The target is a WYL domain-containing protein from Planctomycetota, possibly a single domain of it: MTTLTLDPVNSTTPAMVTSPRRRKAPTPQQMLRIAMLDSDQWAVELDYADSKGKRTRRTVSPIRFSTPDRFLGLCLCREQPRQFYLDRCSNIRIVRSDDIIMPVAMVQLDD

The starting binder is an antibody Fv: VH: EVQLVESGGGVVQPGGSLRLSCVASGFTFSSFEMNWVRQAPGKGLEWVAFVSVDGSYTYYAESVRGRFTISRDDSKNTVFLQMDSLRPEDTAIYYCAKGGPYYDDEIPELLFEHWGQGTLVTVSS VL: QSALTQPASVSGSPGQSITISCTGTTSIIAKHALVSWYQQHPGKAPKAIIFDNSNRPSGISNRFSGSKFGNTASLTISGLQAEDEADYYCAAWISATKFLFGGGTKVTVL

Co-folded model of the target and the binder:
């Protein structure tokens, strides 16, 4: 996990030993923002539930937020843009773009 | 049926300000991202600014960052471009452009499907 | 410098096919970018002719086709006609803060 450059209050936090790990772990929004701002280095892998509830594992190059709860991303599995609702995403992790070998499989999770 | 009508262009001295408007019709304005794109006389296209569907995210070309402000008023179906500290290099036709629709996944995006006719801004020294 | 490089001009005779290239200065097109193409006749607003690298909007002739190979996107116009004489621009989001057009290609029909 790459350290976020936008961790603005870290220098003022007094409880480094007692801090919950959640406060230092990047949020989904932060992970997406990292990949959006530096798509040469980063993409994301995530599980997505479509409107019918079908779940897939996808590799996505995020482009920009459309609203706070929705973002535009290039689904590398389909090589097509998609709107993704954040509340339908789970298991988000940042991956290195250099580790992505096209074509990327979209893995079914509901089998 | 989709129409985008820009207005507010004109002649202004360097350092001056103008506010452009783009009135939209023929689609559900609040569901679409909006953009400004400009073209200097005899030159190519340059993206200028973007505003998200709810107005919460804006992005700007480096050439205009800090001088231009994009905004939207969904009650008037209008997107604005406030241009301050204008320079001769800002002389261009300014186009308003509608992004593609945003639906569930599996829908391709057409980034600049519909364009207005443009409004001319001339910054003369 | 533009991150998307196009030839300044391309010409062809009626009925021929021509191809316009659009190459990233980095590997962005190869890995991530979705390329769109715009046609602009003199004095007119641009018109989208290709999106998502290869798709045509409704009403665009199938003489226009788009493709992407490696770090280069290409627009091909087959069956060249006089009305195809125009300027053509590729475009892509490069990052959340950069949407870029290529420098444009003037197509001349001889």
């Amino acid at each position: 996990m790459t350290t976020l450059t936008l961790d603005p209050v870290n220098s003022t936090t007094p409880a480094m030993v007692t801090s919950p790990r959640r406060r230092k772990a990047p949020t989904p929004q932060q992970m997406l923002r990292i990949a959006m701002l530096d798509s040469d280095q980063w993409a994301v892998e995530l599980d997505y539930a479509d409107s019918k509830g079908k779940r897939t594992r996808r590799t996505v190059s995020p482009i920009r937020f459309s609203t706070p709860d929705r973002f535009l991303g290039l689904c590398l599995c389909r090589e097509q843009p998609r709107q993704f609702y954040l509340d339908r995403c789970s298991n988000i992790r940042i991956v290195r773009s250099d580790d992505i070998i096209m074509p990327v499989a979209m893995v079914q999770l509901d089998d | 049926e989709v129409q985008l009508v820009e207005s507010g262009g004109g002649v202004v001295q360097p350092g001056g300000s103008l506010r452009l408007s783009c009135v939209a019709s023929g689609f559900t304005f609040s569901s679409f991202e909006m953009n400004w794109v400009r073209q200097a006389p005899g030159k190519g296209l340059e993206w200028v600014a973007f505003v998200s569907v709810d107005g919460s995210y804006t992005y700007y070309a480096e050439s205009v960052r800090g001088r231009f402000t994009i905004s939207r008023d969904d009650s008037k179906n209008t997107v604005f471009l406030q241009m301050d500290s204008l320079r001769p290099e800002d002389t261009a036709i300014y186009y308003c452009a509608k992004g593609g629709p945003y639906y569930d996944d599996e829908i391709p995006e057409l980034l600049f499907e519909h364009w207005g006719q443009g409004t001319l801004v001339t910054v003369s020294s | 410098q533009s991150a998307l490089t196009q030839p300044a001009s391309v010409s062809g005779s009626p009925g021929q096919s021509i191809t316009i290239s659009c190459t990233g200065t980095t590997s962005i097109i190869a890995k991530h970018a979705l390329v769109s193409w715009y046609q602009q006749h003199p004095g007119k607003a641009p018109k989208a002719i290709i999106f998502d690298n290869s798709n045509r909007p409704s009403g665009i002739s199938n003489r226009f086709s788009g493709s992407k190979f490696g770090n280069t996107a290409s627009l091909t116009i087959s069956g060249l006609q006089a009305e195809d004489e125009a300027d053509y621009y590729c475009a892509a989001w490069i990052s959340a803060t950069k949407f870029l057009f290529g420098g444009g290609t003037k197509v001349t029909v001889l």

The site centers on target strands that include residues 61 to 67 and 79 to 83, bordered by loops and by helical residues such as M36 and L37. Binder residues carry H: or L: for the heavy or light chain, numbered sequentially along each, and target residues have no prefix. All structures and binding effects here come from modeling, and none has been tested experimentally.

The starting design is the current lead, though the model cannot place it reliably on the target, so its residues have no dependable contacts. The first variant substitutes D to I at position H:54, in CDR-H2. Trading this charge for a hydrophobic group is predicted to be deleterious, and the pose remains uncertain.

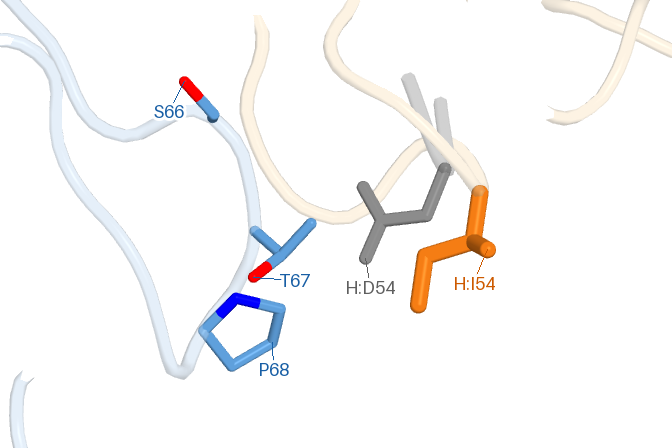
D to I at H:54 near S66, T67 and P68, with the old side chain gray, the new one orange and target residues blue. Each close-up shows one of several predicted models, with close polar atoms joined by dashes; the description keeps to bonds found in a majority of the models.

Next come S to K at H:52, D to L at H:105 in CDR-H3, and L to F at L:34 in CDR-L1. This variant is predicted to bind more weakly, again with no trustworthy interface to explain why.

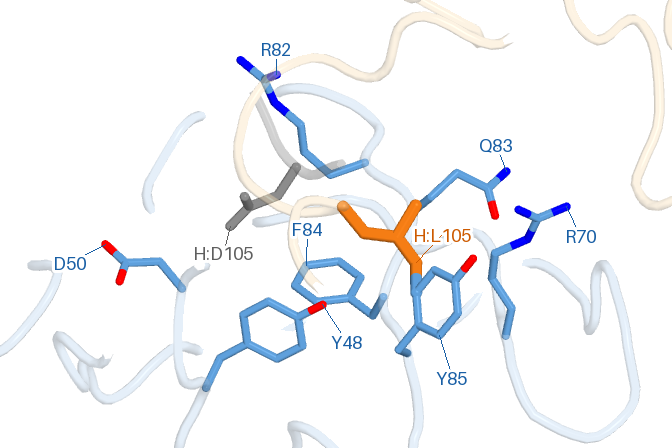
D to L at H:105, with target residues including R82, Q83 and Y85.

L to Y at position L:34 introduces an aromatic ring on its own. The predicted effect is deleterious, and the binder's placement is still unresolved.

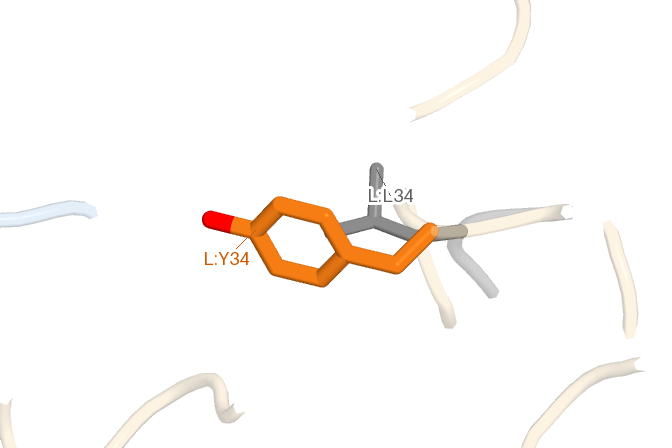
L to Y at L:34, the old binder overlaid on the new pose, with no target residue near enough to draw.

S to A at H:56 and D to A at H:104 remove polar groups from the heavy-chain loops. Weaker binding is predicted, and no convincing pose emerges.

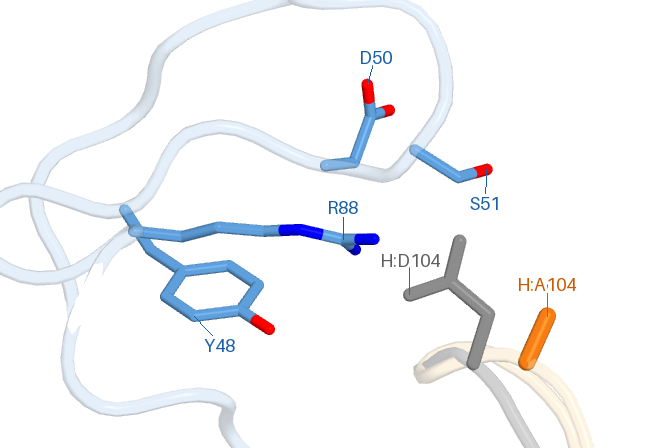
D to A at H:104 with Y48, D50, S51 and R88.

V to A at H:53 shrinks one hydrophobic side chain, while I to F at L:28 enlarges another. The pair is predicted to be deleterious, with no firm contacts to interpret.

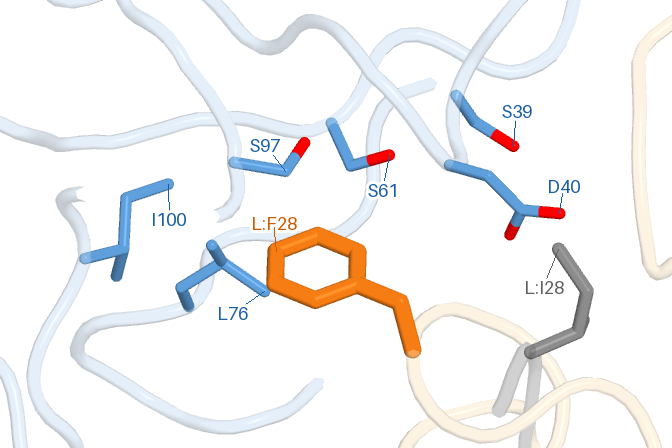
I to F at L:28, with target residues including L76, S97 and I100.

Another variant combines Y to L at H:57, D to Q at H:104, and W to Y at L:93 in CDR-L3. It is predicted to bind more weakly, and its orientation stays in doubt.

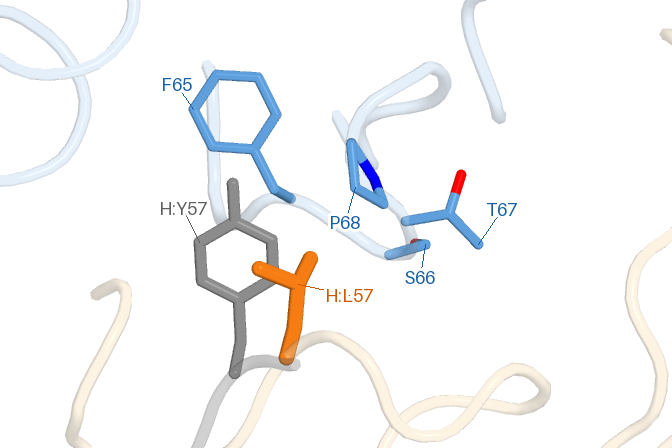
Y to L at H:57 beside F65, S66, T67 and P68.

Y to K at position H:57 replaces the ring with a flexible, positive side chain. The prediction is deleterious, without a reliable pose to suggest a cause.

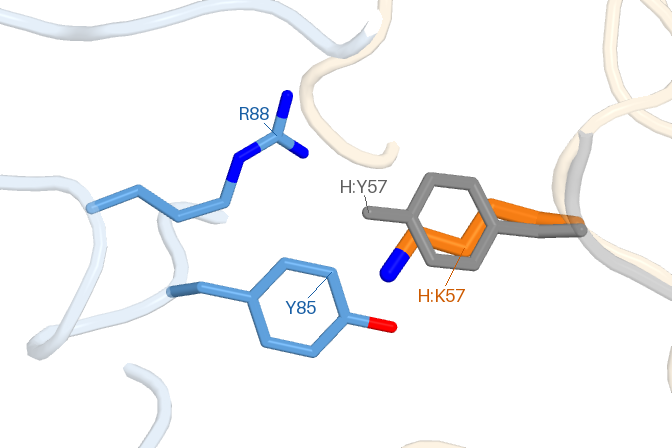
Y to K at H:57 with Y85 and R88, the old binder overlaid on the new pose.

G to D at H:99 and P to K at H:108 add charges to CDR-H3, accompanied by L to P at L:34. This variant is predicted to bind far more tightly and becomes the current lead. There is now a defined interface: H:D99 forms a salt bridge with R64, H:K108 packs against L72 and P81, and L:P34 also rests on P81. Pairing an acid with R64 while covering the nearby hydrophobic surface plausibly anchors the binder, even though the lysine's charge lies close to the arginine's. No single substitution can take the credit.

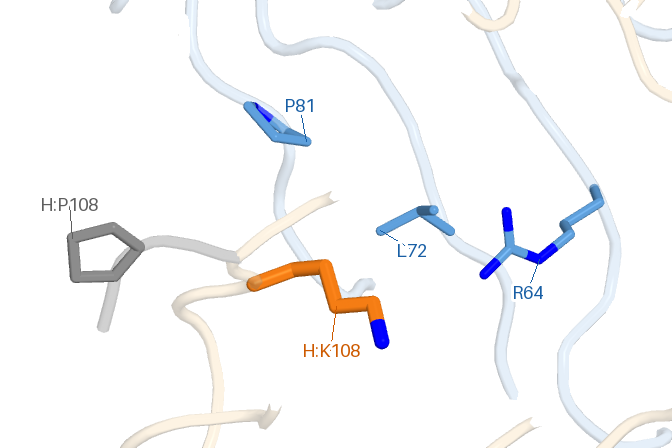
P to K at H:108 with R64, L72 and P81, the old binder overlaid on the new pose.

I to F at position L:28 returns, now alone, where the isoleucine packs against S97. It is predicted to be neutral, so the lead keeps isoleucine. The ring reaches L76 and I100 as well, and L:A96 meets I63, but H:L110 leaves L72 and L:I94 loses its backbone hydrogen bond to S39. The gains and losses may simply cancel.

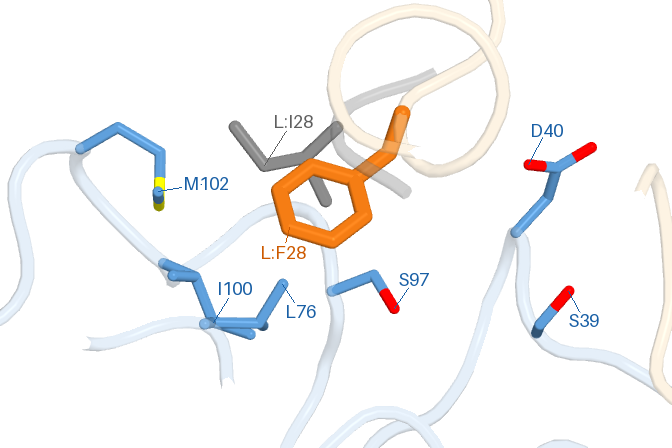
I to F at L:28, with target residues including L76, S97, I100 and M102.

The next substitutions are Y to D at H:102, K to G at H:108, and W to T at L:93. In the lead, H:Y102 hydrogen-bonds to S66 and packs on Q83, H:K108 covers L72 and P81, and L:W93 lies against I63 and R64. Binding is predicted to weaken. The aspartate finds no steady partner, the threonine only grazes the target, and the glycine makes just a backbone hydrogen bond with P81. Stripping out large side chains probably costs more than a new salt bridge between L:K98 and D40 returns.

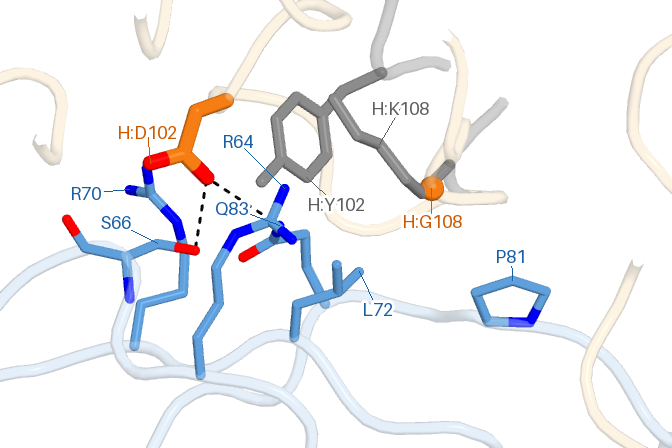
K to G at H:108 and Y to D at H:102, with R64, S66, R70, L72, P81 and Q83.

D to E at H:54 lengthens a residue that packs on T67, D to N at H:99 neutralizes the partner of R64, and K to L at L:98 changes a residue with no stable contact. The combination is predicted to be strongly deleterious. The pose shifts, H:E54 lands on P68, L:L98 stays unengaged, and H:N99 hardly reaches R64. Losing that salt bridge is a likely cause, though it is not tested in isolation.

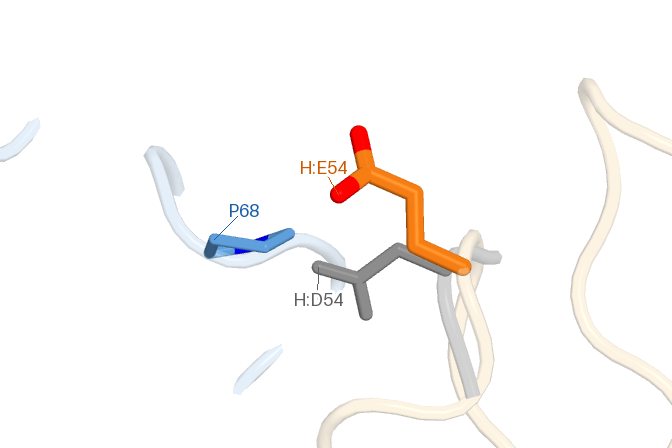
D to E at H:54 beside P68, the old binder overlaid on the new pose.

K to Y at position H:108 removes the positive charge near R64 and offers a ring to the lysine's packing partners, L72 and P81. The variant is predicted to bind much more weakly. Tyrosine still touches both, and some contacts appear elsewhere, but the H:Y102 bond to S66, the H:E106 backbone bond with Q83 and the H:L110 packing on L72 all disappear. A rigid ring may disturb CDR-H3 where a slender chain fits.

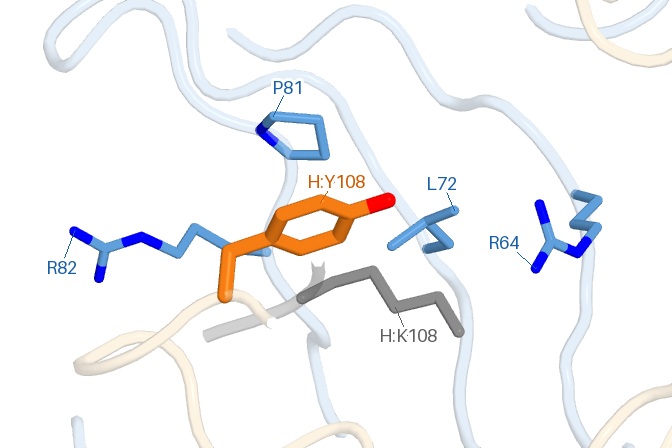
K to Y at H:108 with R64, L72, P81 and R82.

Y to I at H:57 alters a residue lying on F65, T67 and P68, and A to T at L:33 alters one that just brushes L74. Together they are predicted to be beneficial, and both enter the current lead. Isoleucine keeps F65 and T67, threonine remains marginal, and H:K108 gains a backbone hydrogen bond with P81 as H:D54 leaves T67. A subtle reseating of the loops may help, but the contacts offer no clear explanation.

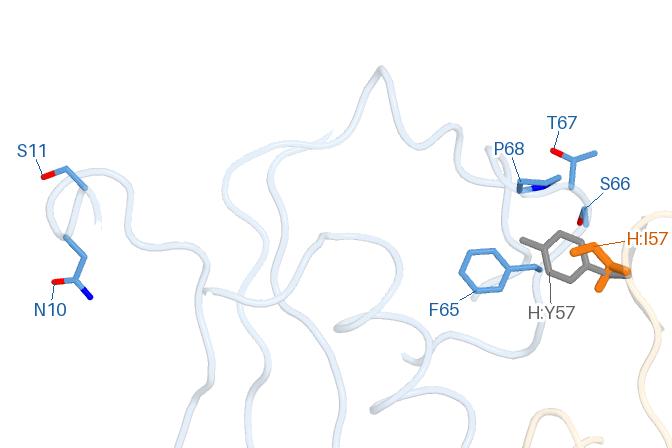
Y to I at H:57, with target residues including F65, S66, T67 and P68.

A to G at position L:96 removes a methyl group from a residue that packs on M36 and hydrogen-bonds with it, backbone to backbone. Tighter binding is predicted, making this the current lead. Glycine bonds with the backbones of both M36 and L37. Next door, L:S95 exchanges packing on L37 for hydrogen bonds to the L37 and S39 backbones, while L:I94 lets go of S39. Glycine's small size and flexibility likely let CDR-L3 settle against the target's main chain.

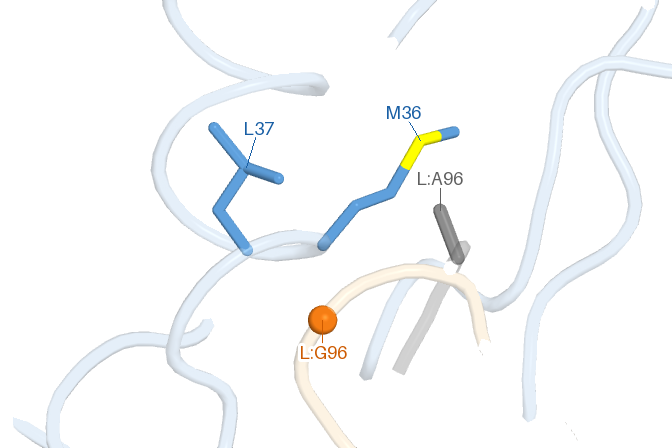
A to G at L:96 with M36 and L37, the old binder overlaid on the new pose.

L to I at H:110 reshapes a side chain that packs on L72, and T to I at L:33 changes the one skimming L74. The predicted effect is strongly deleterious. H:I110 has no steady contact, L:I33 remains peripheral, and the pose moves, breaking the hydrogen bonds from H:D105 to Q83 and Y85. Branching nearer the backbone may fit poorly at H:110, although either substitution could be responsible.

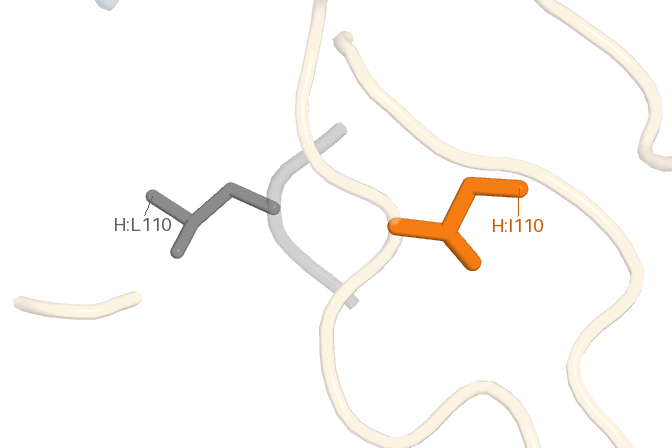
L to I at H:110, the old binder overlaid on the new pose, with no target residue within drawing range.

I to V at position L:29 shortens a residue touching S39, S61 and L76. The change is predicted to be neutral, and the lead stands. Valine retains S39 and S61, suggesting that the extra reach to L76 matters little.

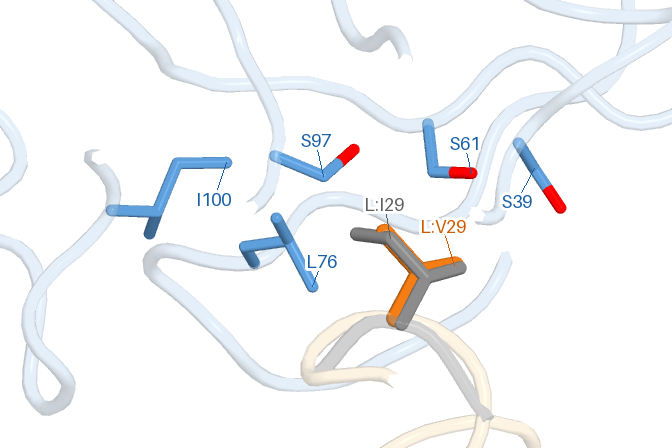
I to V at L:29, with target residues including S39, S61 and L76.

I to V at H:57 trims a side chain that contacts F65, T67 and P68 in the current lead, while G to E at L:96 replaces the glycine bonded to M36 and L37. This variant is predicted to bind more weakly. Valine loses P68. Glutamate forms a salt bridge with R33 and packs on M36 and L37, but gives up the L37 backbone bond, and H:D105 loses its grip on Y85 and a hydrogen bond to Q83. The new charge pair apparently cannot offset those losses.

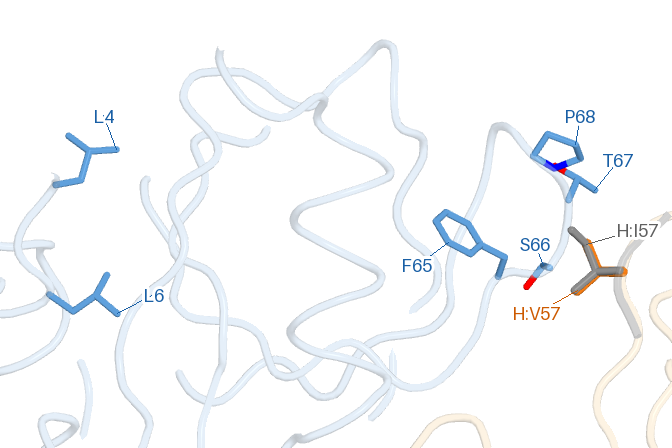
I to V at H:57, with target residues including F65, T67 and P68.

The best design overall carries H:I57, H:D99, H:K108, L:T33, L:P34 and L:G96. It has a confidently modeled interface and is predicted to bind far more tightly than the start: VH: EVQLVESGGGVVQPGGSLRLSCVASGFTFSSFEMNWVRQAPGKGLEWVAFVSVDGSITYYAESVRGRFTISRDDSKNTVFLQMDSLRPEDTAIYYCAKDGPYYDDEIKELLFEHWGQGTLVTVSS VL: QSALTQPASVSGSPGQSITISCTGTTSIIAKHTPVSWYQQHPGKAPKAIIFDNSNRPSGISNRFSGSKFGNTASLTISGLQAEDEADYYCAAWISGTKFLFGGGTKVTVL

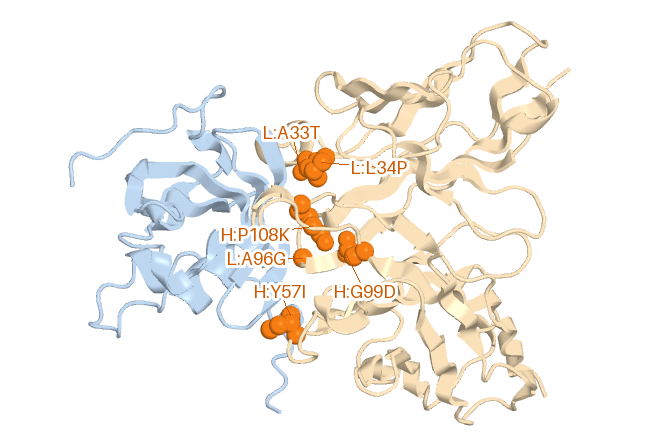
The final complex, with the target pale blue, the binder pale orange and side chains that differ from the start as orange spheres.

The predictions favor a binder organized around R64, with acids at H:33 and H:99 to pair with its charge and aromatics at H:50, H:59 and L:93 to pack against it. For the hydrophobic surface of L72, L74 and P81, they favor lysine at H:108, leucine at H:110 and proline at L:34. The rest of CDR-H3 supplies polar partners: H:Y102 for S66, H:D105 for Q83 and Y85, and H:E106 for R82. At the edges, isoleucine at H:57 suits F65, T67 and P68, and glycine at L:96 suits the backbone of M36 and L37.

Positions L:28 and L:29 appear to tolerate some change in hydrophobic size. The clearest thing to avoid is tyrosine at H:108. On the less direct evidence of combined substitutions, the predictions also disfavor neutralizing H:D99, shrinking H:Y102 or L:W93, and placing isoleucine at H:110 or glutamate at L:96. An added contact seems to be worth little here if it loosens the hold of CDR-H3.